Minibinder replacements at the surface of a glyoxalase

The target is a glyoxalase from Flavobacteriales.

Target sequence: MTNKERPKINVSNRREVHLELEMFQNKVLRPILKMQHDIILKTFHNHIEKSSIKWTKLNQIKKIKCINDELSKNLQIKHLIIGLIVGHLNDLELDQYLRNTKEYNKRIIQMTKQRIQSTINF

Starting binder sequence: SPVLDQVFKELEKISLPAAVVILNAFMDDFVNNKLVDAAIEEKDPKKALKKLFKIVEKKASKEQKDALERKFQANGGSAQALLESLQ

This is the structural model for those sequences.
Amino acid sequence: MTNKERPKINVSNRREVHLELEMFQNKVLRPILKMQHDIILKTFHNHIEKSSIKWTKLNQIKKIKCINDELSKNLQIKHLIIGLIVGHLNDLELDQYLRNTKEYNKRIIQMTKQRIQSTINF
Amino acid sequence: SPVLDQVFKELEKISLPAAVVILNAFMDDFVNNKLVDAAIEEKDPKKALKKLFKIVEKKASKEQKDALERKFQANGGSAQALLESLQ
């Protein structure tokens, strides 16, 4: 095969997948997360308010851990957050998302953690 | 690494929780590591940060350290700017 860009056949498949993930993350997912900033925060804090978590009694570091734990372990809030983001994808973006949902969901959740944690008063 | 040392010197200029947010952004599940739990119970924030630095040096992959250093330098070598860039 004489692919001009030499897809770096074995290495470029990994690099092309990695580049594709980074481009989708930065050009599609992150703008949606930024647009949904207030909704994400309201949704997370409503979830906390309805839980047994004593949020106002947590110091700042415990709040950071709580955000991490809830978005890692609680399927209800995870799926709700993922749905908020995925619902803004157009048809082509959705097709791309569906080809690698596991990795894109991981990226959505990681960016959501960072976004909420960055709002804690320091 | 000299750049990583500069990162930790800059992290001393912000609150310990803010430093934890930065480190957690570059190391998966940093805040849930038991060594991190022990380090943040240190009453002296400077001692706590030194313990966190040792954990980063020992446990972080080269790729994680490189990403942190690149983002730090891209933000002018400022911990506060790095924190703000996470939004």

All structures and binding outcomes here are computed predictions, and none has been tested by experiment.

With Leu83→Phe applied to the starting design, which served as the first reference, predicted binding was maintained. Leu83, in the binder's sixth helix, had rested against the target's Phe122. The aromatic ring kept that contact and also reached the target's Ser118, but the extra reach brought no evident benefit, so leucine stayed.

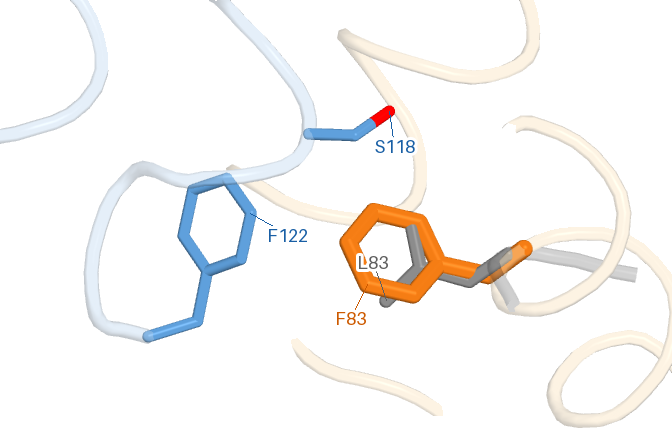
Leu83→Phe beside the target's Ser118 and Phe122, with the old side chain in gray, the new one in orange and target residues in blue. Only one of the repeated predictions is pictured each time, with dashes for its possible hydrogen bonds; the text follows the consensus of the predictions, so the two can differ.

All told, the Gln87→His variant was predicted to bind no differently from the reference. The binder's last residue, Gln87, had touched the target's Ser118 and hydrogen-bonded to its backbone. Histidine still touched Ser118 but made a backbone hydrogen bond with the target's Arg115 instead, apparently an even trade. The reference was unchanged.

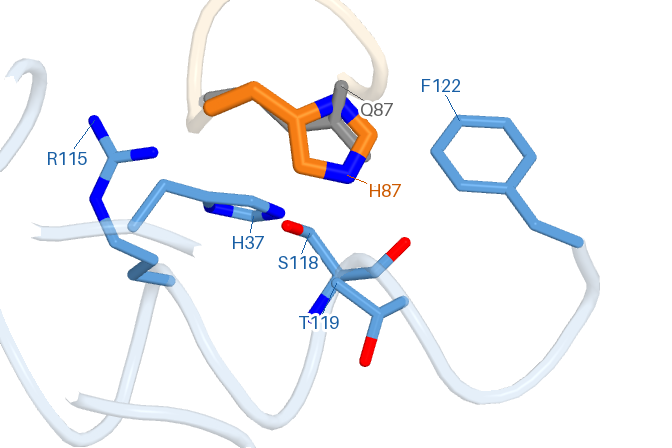
Gln87→His with the target's Arg115, Ser118 and nearby residues.

Introducing Ala18→Pro left the predicted affinity about where it was. Proline, early in the binder's second helix, met the target's Phe122 as alanine had, although binder Leu83 lost touch with that ring. A compact nonpolar residue of either kind seemed acceptable here, and alanine was retained.

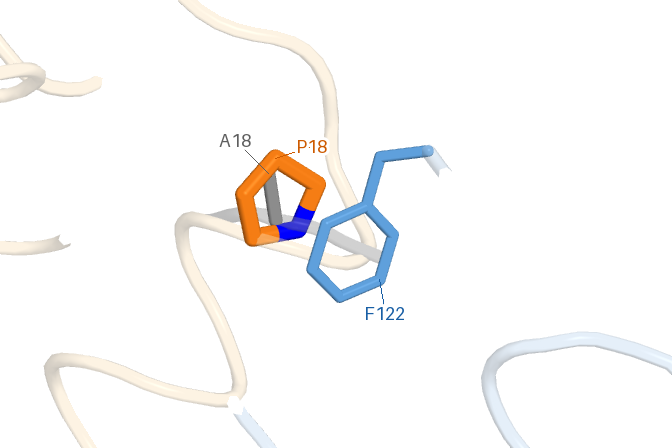
Ala18→Pro next to the target's Phe122.

Following Ala18→Asp, the complex showed impaired binding in the model. Aspartate gave up alanine's contact with the target's Phe122 for a hydrogen bond to the target's Asn121. Binder Leu83 also left Phe122, but that had been harmless with proline, so the likelier cost was replacing a nonpolar neighbour of the ring with a charge. The replacement was discarded.

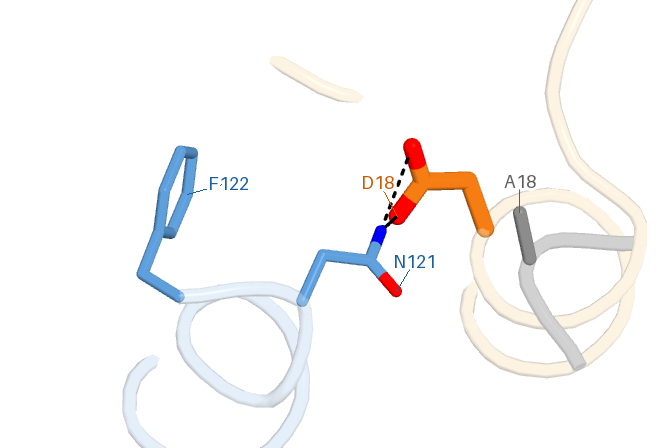
Ala18→Asp with the target's Asn121 and Phe122.

With Asn33→Ser applied, predicted binding was enhanced, and this variant became the reference. Neither asparagine nor serine at this position in the binder's third helix made a lasting contact with the target. The contacts therefore did not explain the gain, although an indirect effect on the helix was possible.

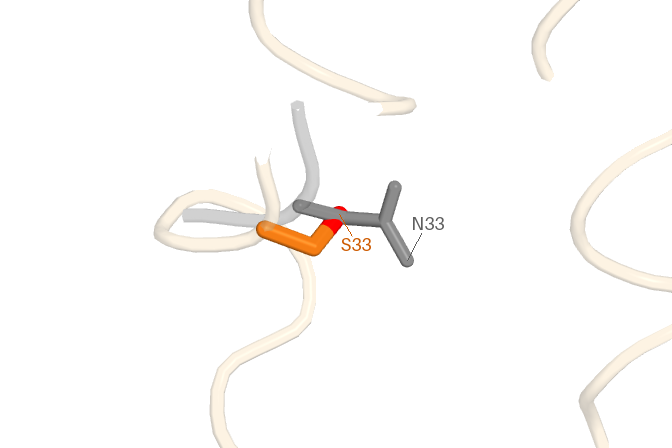
Asn33→Ser, with no target residue close enough to be drawn.

The Asn32→Gln variant was expected to bind about as well as the new reference. The longer amide, also in the third helix, preserved asparagine's hydrogen bond to the target's Asp69 and added one to the backbone of the target's Lys65. Binder Asp29 also gained a salt bridge with the target's Lys113. Exposed polar contacts compete with water, which may be why these added so little. Asparagine stayed.

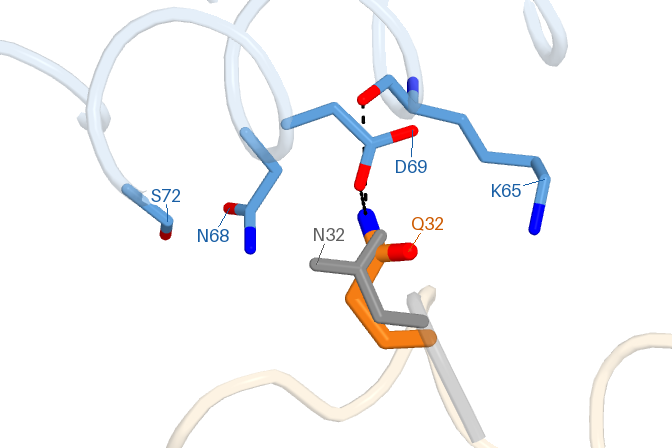
Asn32→Gln with the target's Lys65, Asn68, Asp69 and Ser72.

Introducing Pro17→Glu lowered the predicted affinity and was not carried forward. Proline, in the binder's second helix, had nestled against the target's Gln60, Ile61 and Phe122. Glutamate no longer reached Gln60, and binder Leu16, Val20 and Leu83 lost their respective contacts with the target's Ile61, Ile64 and Phe122. A flexible, charged side chain seemed to loosen this largely hydrophobic patch.

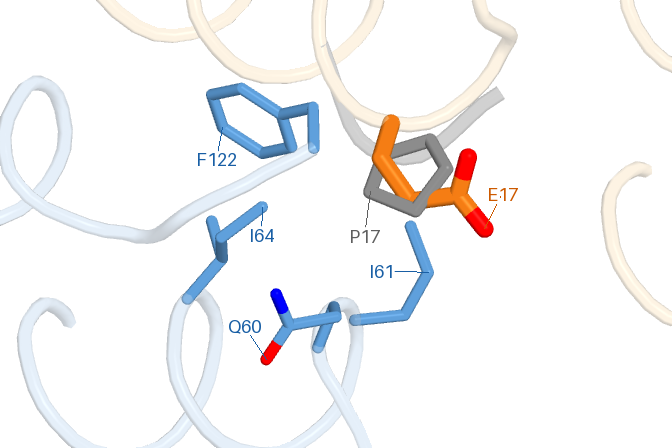
Pro17→Glu among the target's Gln60, Ile61, Ile64 and Phe122.

Following Asp37→Trp, modelled binding was severely impaired, and the reference stood. Aspartate, in the binder's third helix, had formed a salt bridge with the target's Lys65. Tryptophan lay against the target's Ile61 and Lys65 instead, while binder Leu16 and Val20 lost their hydrophobic contacts and binder Asn24 lost its hydrogen bond to the target's Asn68. Such scattered losses suggested that the bulky ring had shifted the neighbouring helix.

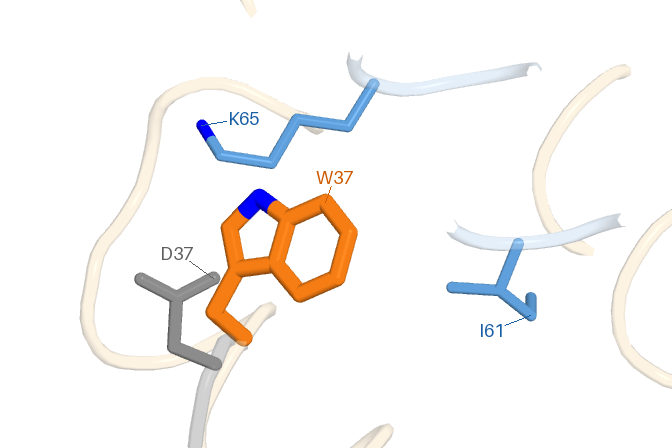
Asp37→Trp beside the target's Ile61 and Lys65.

With Ala18→Asn applied, binding was presumably reduced, so alanine stayed. Asparagine found no stable partner on the target. The target's Phe122 lost contact with binder positions 18, 21 and 83, and binder Val20 came away from the target's Ile64. Since a neutral amide fared poorly like aspartate, whereas proline was tolerated, polarity rather than charge alone looked like the problem.

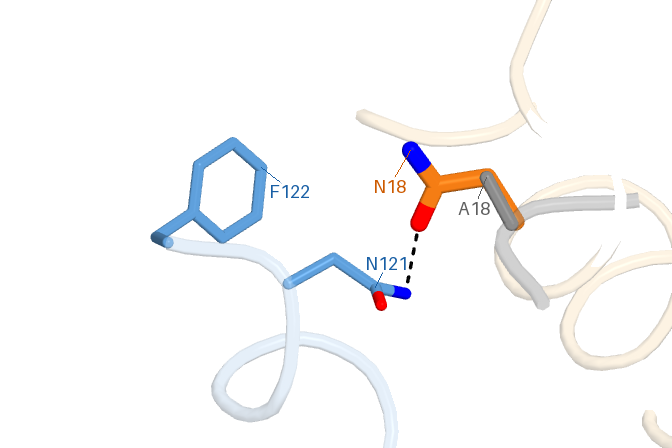
Ala18→Asn near the target's Asn121 and Phe122.

The Pro17→Arg variant was predicted to bind far more weakly and was set aside. Proline had fitted against the target's Gln60, Ile61 and Phe122, but with arginine the binder could not be placed reliably, leaving no new contacts to interpret. With both charges now disfavored, the site probably depended on proline's compact, rigid, nonpolar ring.

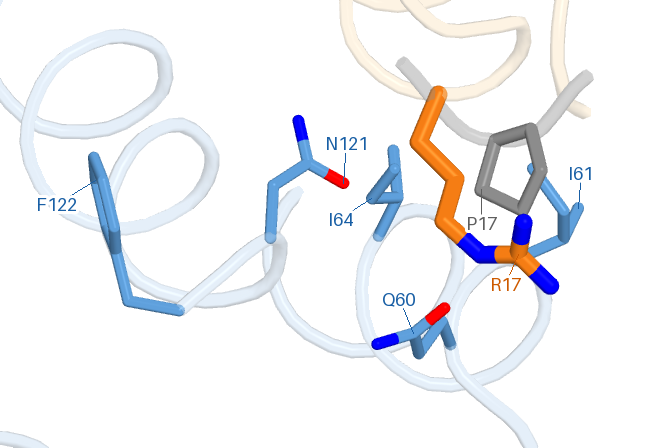
Pro17→Arg with the target's Gln60, Ile61, Ile64, Asn121 and Phe122.

Introducing Ile40→Asp raised the predicted affinity greatly, and it joined Ser33 in the reference. Isoleucine, in the binder's third helix, had touched only the target's Ile61. Aspartate kept that contact, lay alongside the target's Lys62 and formed a salt bridge with it, plausibly supplying a charge partner that isoleucine could not.

The surrounding interface shifted too. Binder Asp29 paired with the target's Lys113, while binder Val36 and Ala39 settled against the target's Lys65 and Ile61, respectively. Binder Leu16 drew back from Ile61, and hydrogen bonds from binder Asn24 and Ala25 to the target's Gln117 and Gln114 disappeared. The gain may thus have reflected a better overall fit as well as the new charge pair.

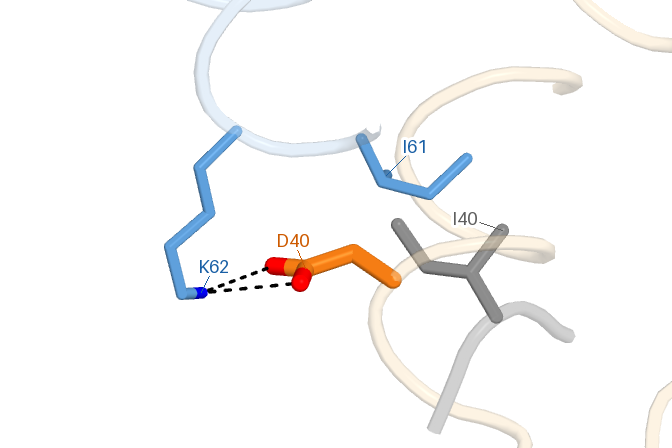
Ile40→Asp with the target's Ile61 and Lys62.

Following Asp37→Glu, the complex showed essentially unchanged predicted binding, and aspartate was kept. Glutamate lost the salt bridge to the target's Lys65 and held no consistent contact, while binder Ala25 came against the target's Gln114. The bridge thus appeared dispensable in this reference, which supported bulk as the explanation for tryptophan's earlier result.

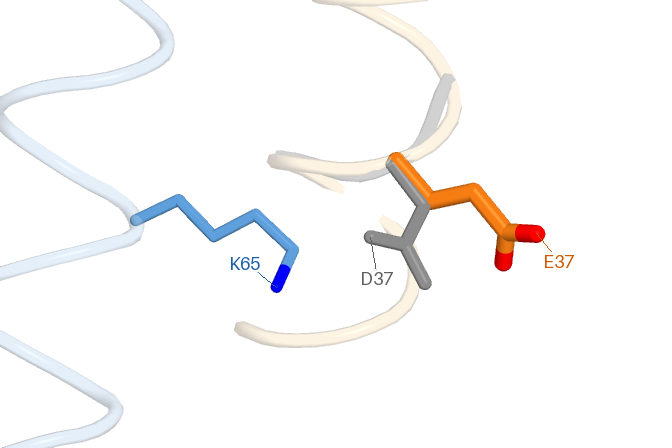
Asp37→Glu near the target's Lys65.

With Ala39→Leu applied, predicted binding was sharply reduced, and the reference held. Alanine, in the third helix, had sat against the target's Ile61, which the larger leucine only grazed. Binder Asp29 and Asp37 lost their salt bridges, and binder Asp40 left Ile61. New contacts from binder Asn24, Ala25 and Val31 did not compensate. Leucine probably lacked room and displaced the helix.

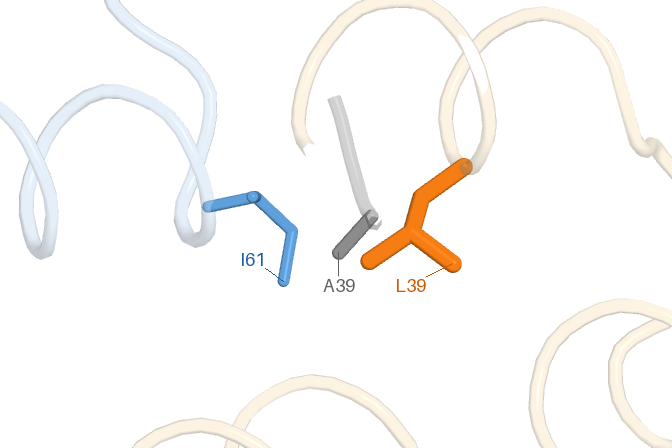
Ala39→Leu beside the target's Ile61.

On balance, the Val21→Ile variant was computed to bind much like the reference. In the binder's second helix, isoleucine touched the same target residues as valine, namely Ile64, Gln117 and Phe122, and binder Asp29 gained a hydrogen bond to the target's Ser72. An extra carbon apparently changed the fit too little to matter, and it was not adopted.

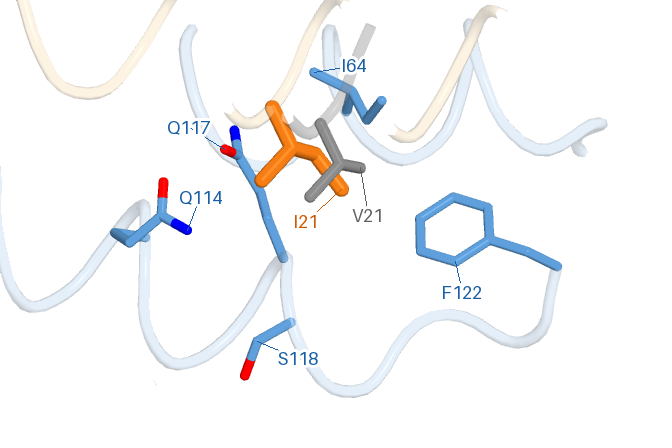
Val21→Ile among the target's Ile64, Gln114, Gln117, Ser118 and Phe122.

Introducing Val21→Phe raised the predicted affinity, and it entered the reference alongside Ser33 and Asp40. The ring left the target's Ile64, kept Gln117 and Phe122, and reached Ser118. Binder Ala25 gained contact with the target's Gln114, while binder Leu86 lost a backbone hydrogen bond to it. A broad aromatic face probably covered this end of the target better than valine or isoleucine could.

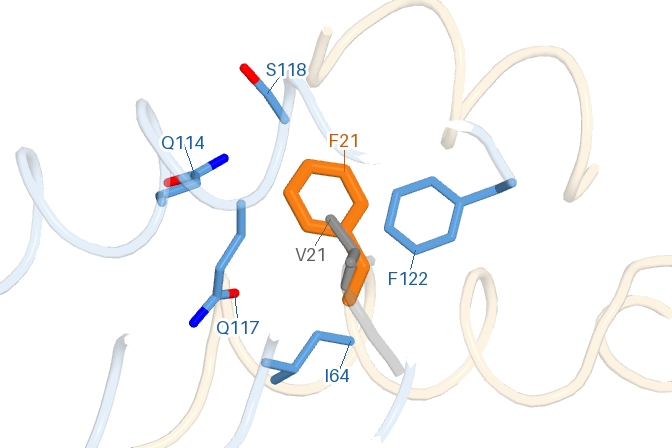
Val21→Phe among the target's Ile64, Gln114, Gln117, Ser118 and Phe122.

Following Asp40→Tyr, modelled binding was impaired, so aspartate remained. Tyrosine still lay against the target's Ile61 and Lys62 but could not form the salt bridge. At the target's Gln114, binder Leu86 regained its hydrogen bond and binder Ala25 lost contact. Both isoleucine and tyrosine had now fared worse than aspartate, pointing to the value of a small acidic group beside Lys62.

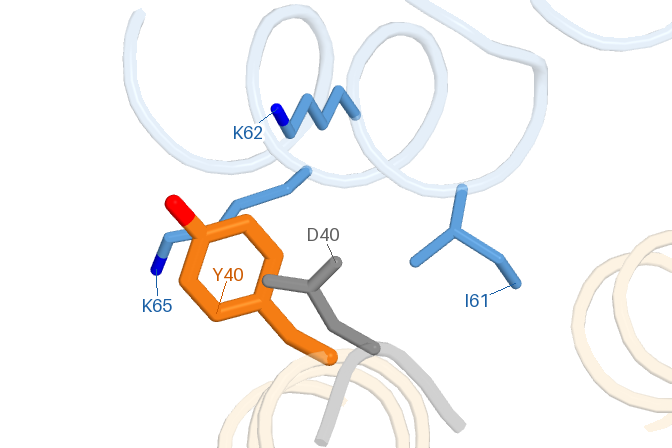
Asp40→Tyr with the target's Ile61, Lys62 and Lys65.

With Ala39→Phe applied, binding was predicted to be much weaker, and alanine was retained. Phenylalanine touched the target's Ile61 as alanine had, but binder Asp40 no longer nestled against Ile61 and Lys62. Hydrogen bonds gained by binder Asn24 and the backbone of binder Met27, with the target's Gln117 and Gln110, did not make up for it. As with leucine, extra bulk seemed to unseat the neighbouring aspartate.

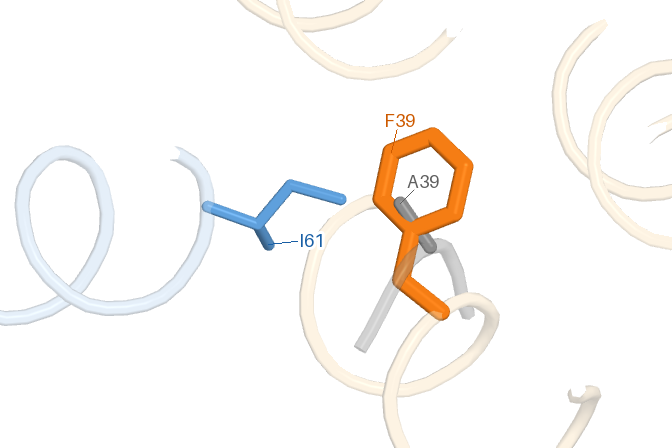
Ala39→Phe beside the target's Ile61.

All told, the Leu16→Gln variant was expected to bind no differently, and the reference was left alone. Leucine, in the binder's second helix, had only brushed the target's Ile61, and glutamine made fuller contact with it. Tolerance of a polar side chain suggested that this position was peripheral, unlike its neighbour Pro17.

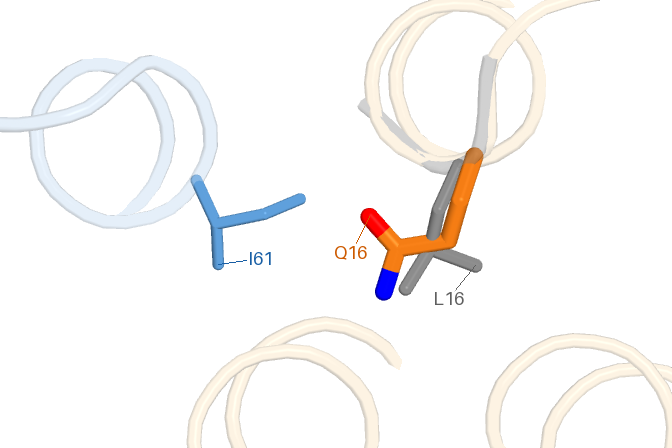
Leu16→Gln near the target's Ile61.

Introducing Val20→Tyr lowered the predicted affinity and was not kept. Tyrosine, in the second helix, retained valine's contacts with the target's Ile61 and Ile64, and binder Leu16, Phe21 and Asn24 gained contacts on that patch. However, binder Ala25 left the target's Gln114, binder Asp37 lost its salt bridge and binder Asp40 left Ile61. The larger ring may have tightened one helix's fit at the other's expense.

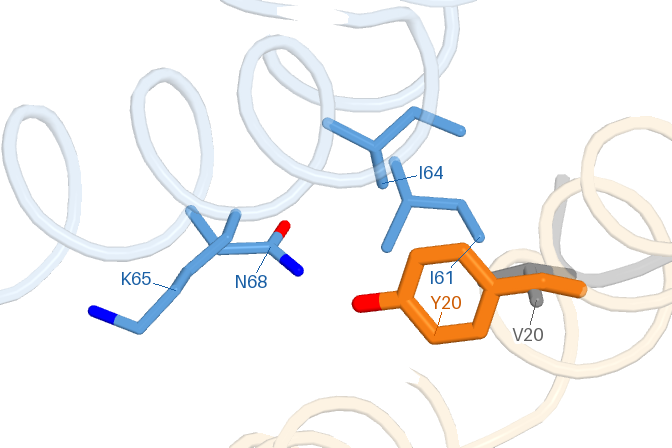
Val20→Tyr with the target's Ile61, Ile64, Lys65 and Asn68.

The best design overall carried Val21→Phe + Asn33→Ser + Ile40→Asp. It was predicted to bind far better than the starting design, with a confidently modelled interface.

Final binder sequence: SPVLDQVFKELEKISLPAAVFILNAFMDDFVNSKLVDAADEEKDPKKALKKLFKIVEKKASKEQKDALERKFQANGGSAQALLESLQ

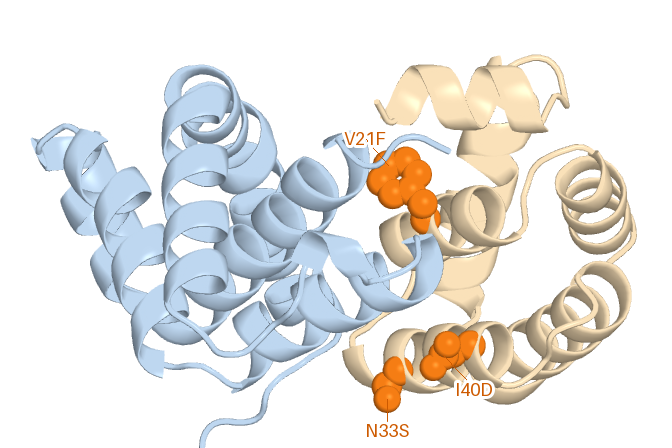
The whole final complex, with the target in pale blue, the binder in pale orange and side chains that differ from the start as orange spheres.

The predictions favored a binder that covered the target's hydrophobic Ile61, Ile64 and Phe122 with closely fitting side chains. In the second helix, that meant proline at binder position 17, a small nonpolar residue at 18, a modest one such as valine at 20, and phenylalanine at 21, facing the target's Gln117, Ser118 and Phe122. In the third helix, it meant alanine at 39 against the target's Ile61 and aspartate at 40 beside the target's Lys62. Serine at 33 was also favored, for no visible reason.

Around this core, binder Asp29 and Asp37 paired with the target's Lys113 and Lys65, and binder Asn24 hydrogen-bonded to the target's Asn68. Binder positions 16, 32, 83 and 87 tolerated the replacements tried without benefiting. The predictions disfavored charge at binder position 17, polar side chains at 18, loss of the acid at 40, and bulky residues at 20, 37 and 39, where a larger side chain tended to cost contacts elsewhere.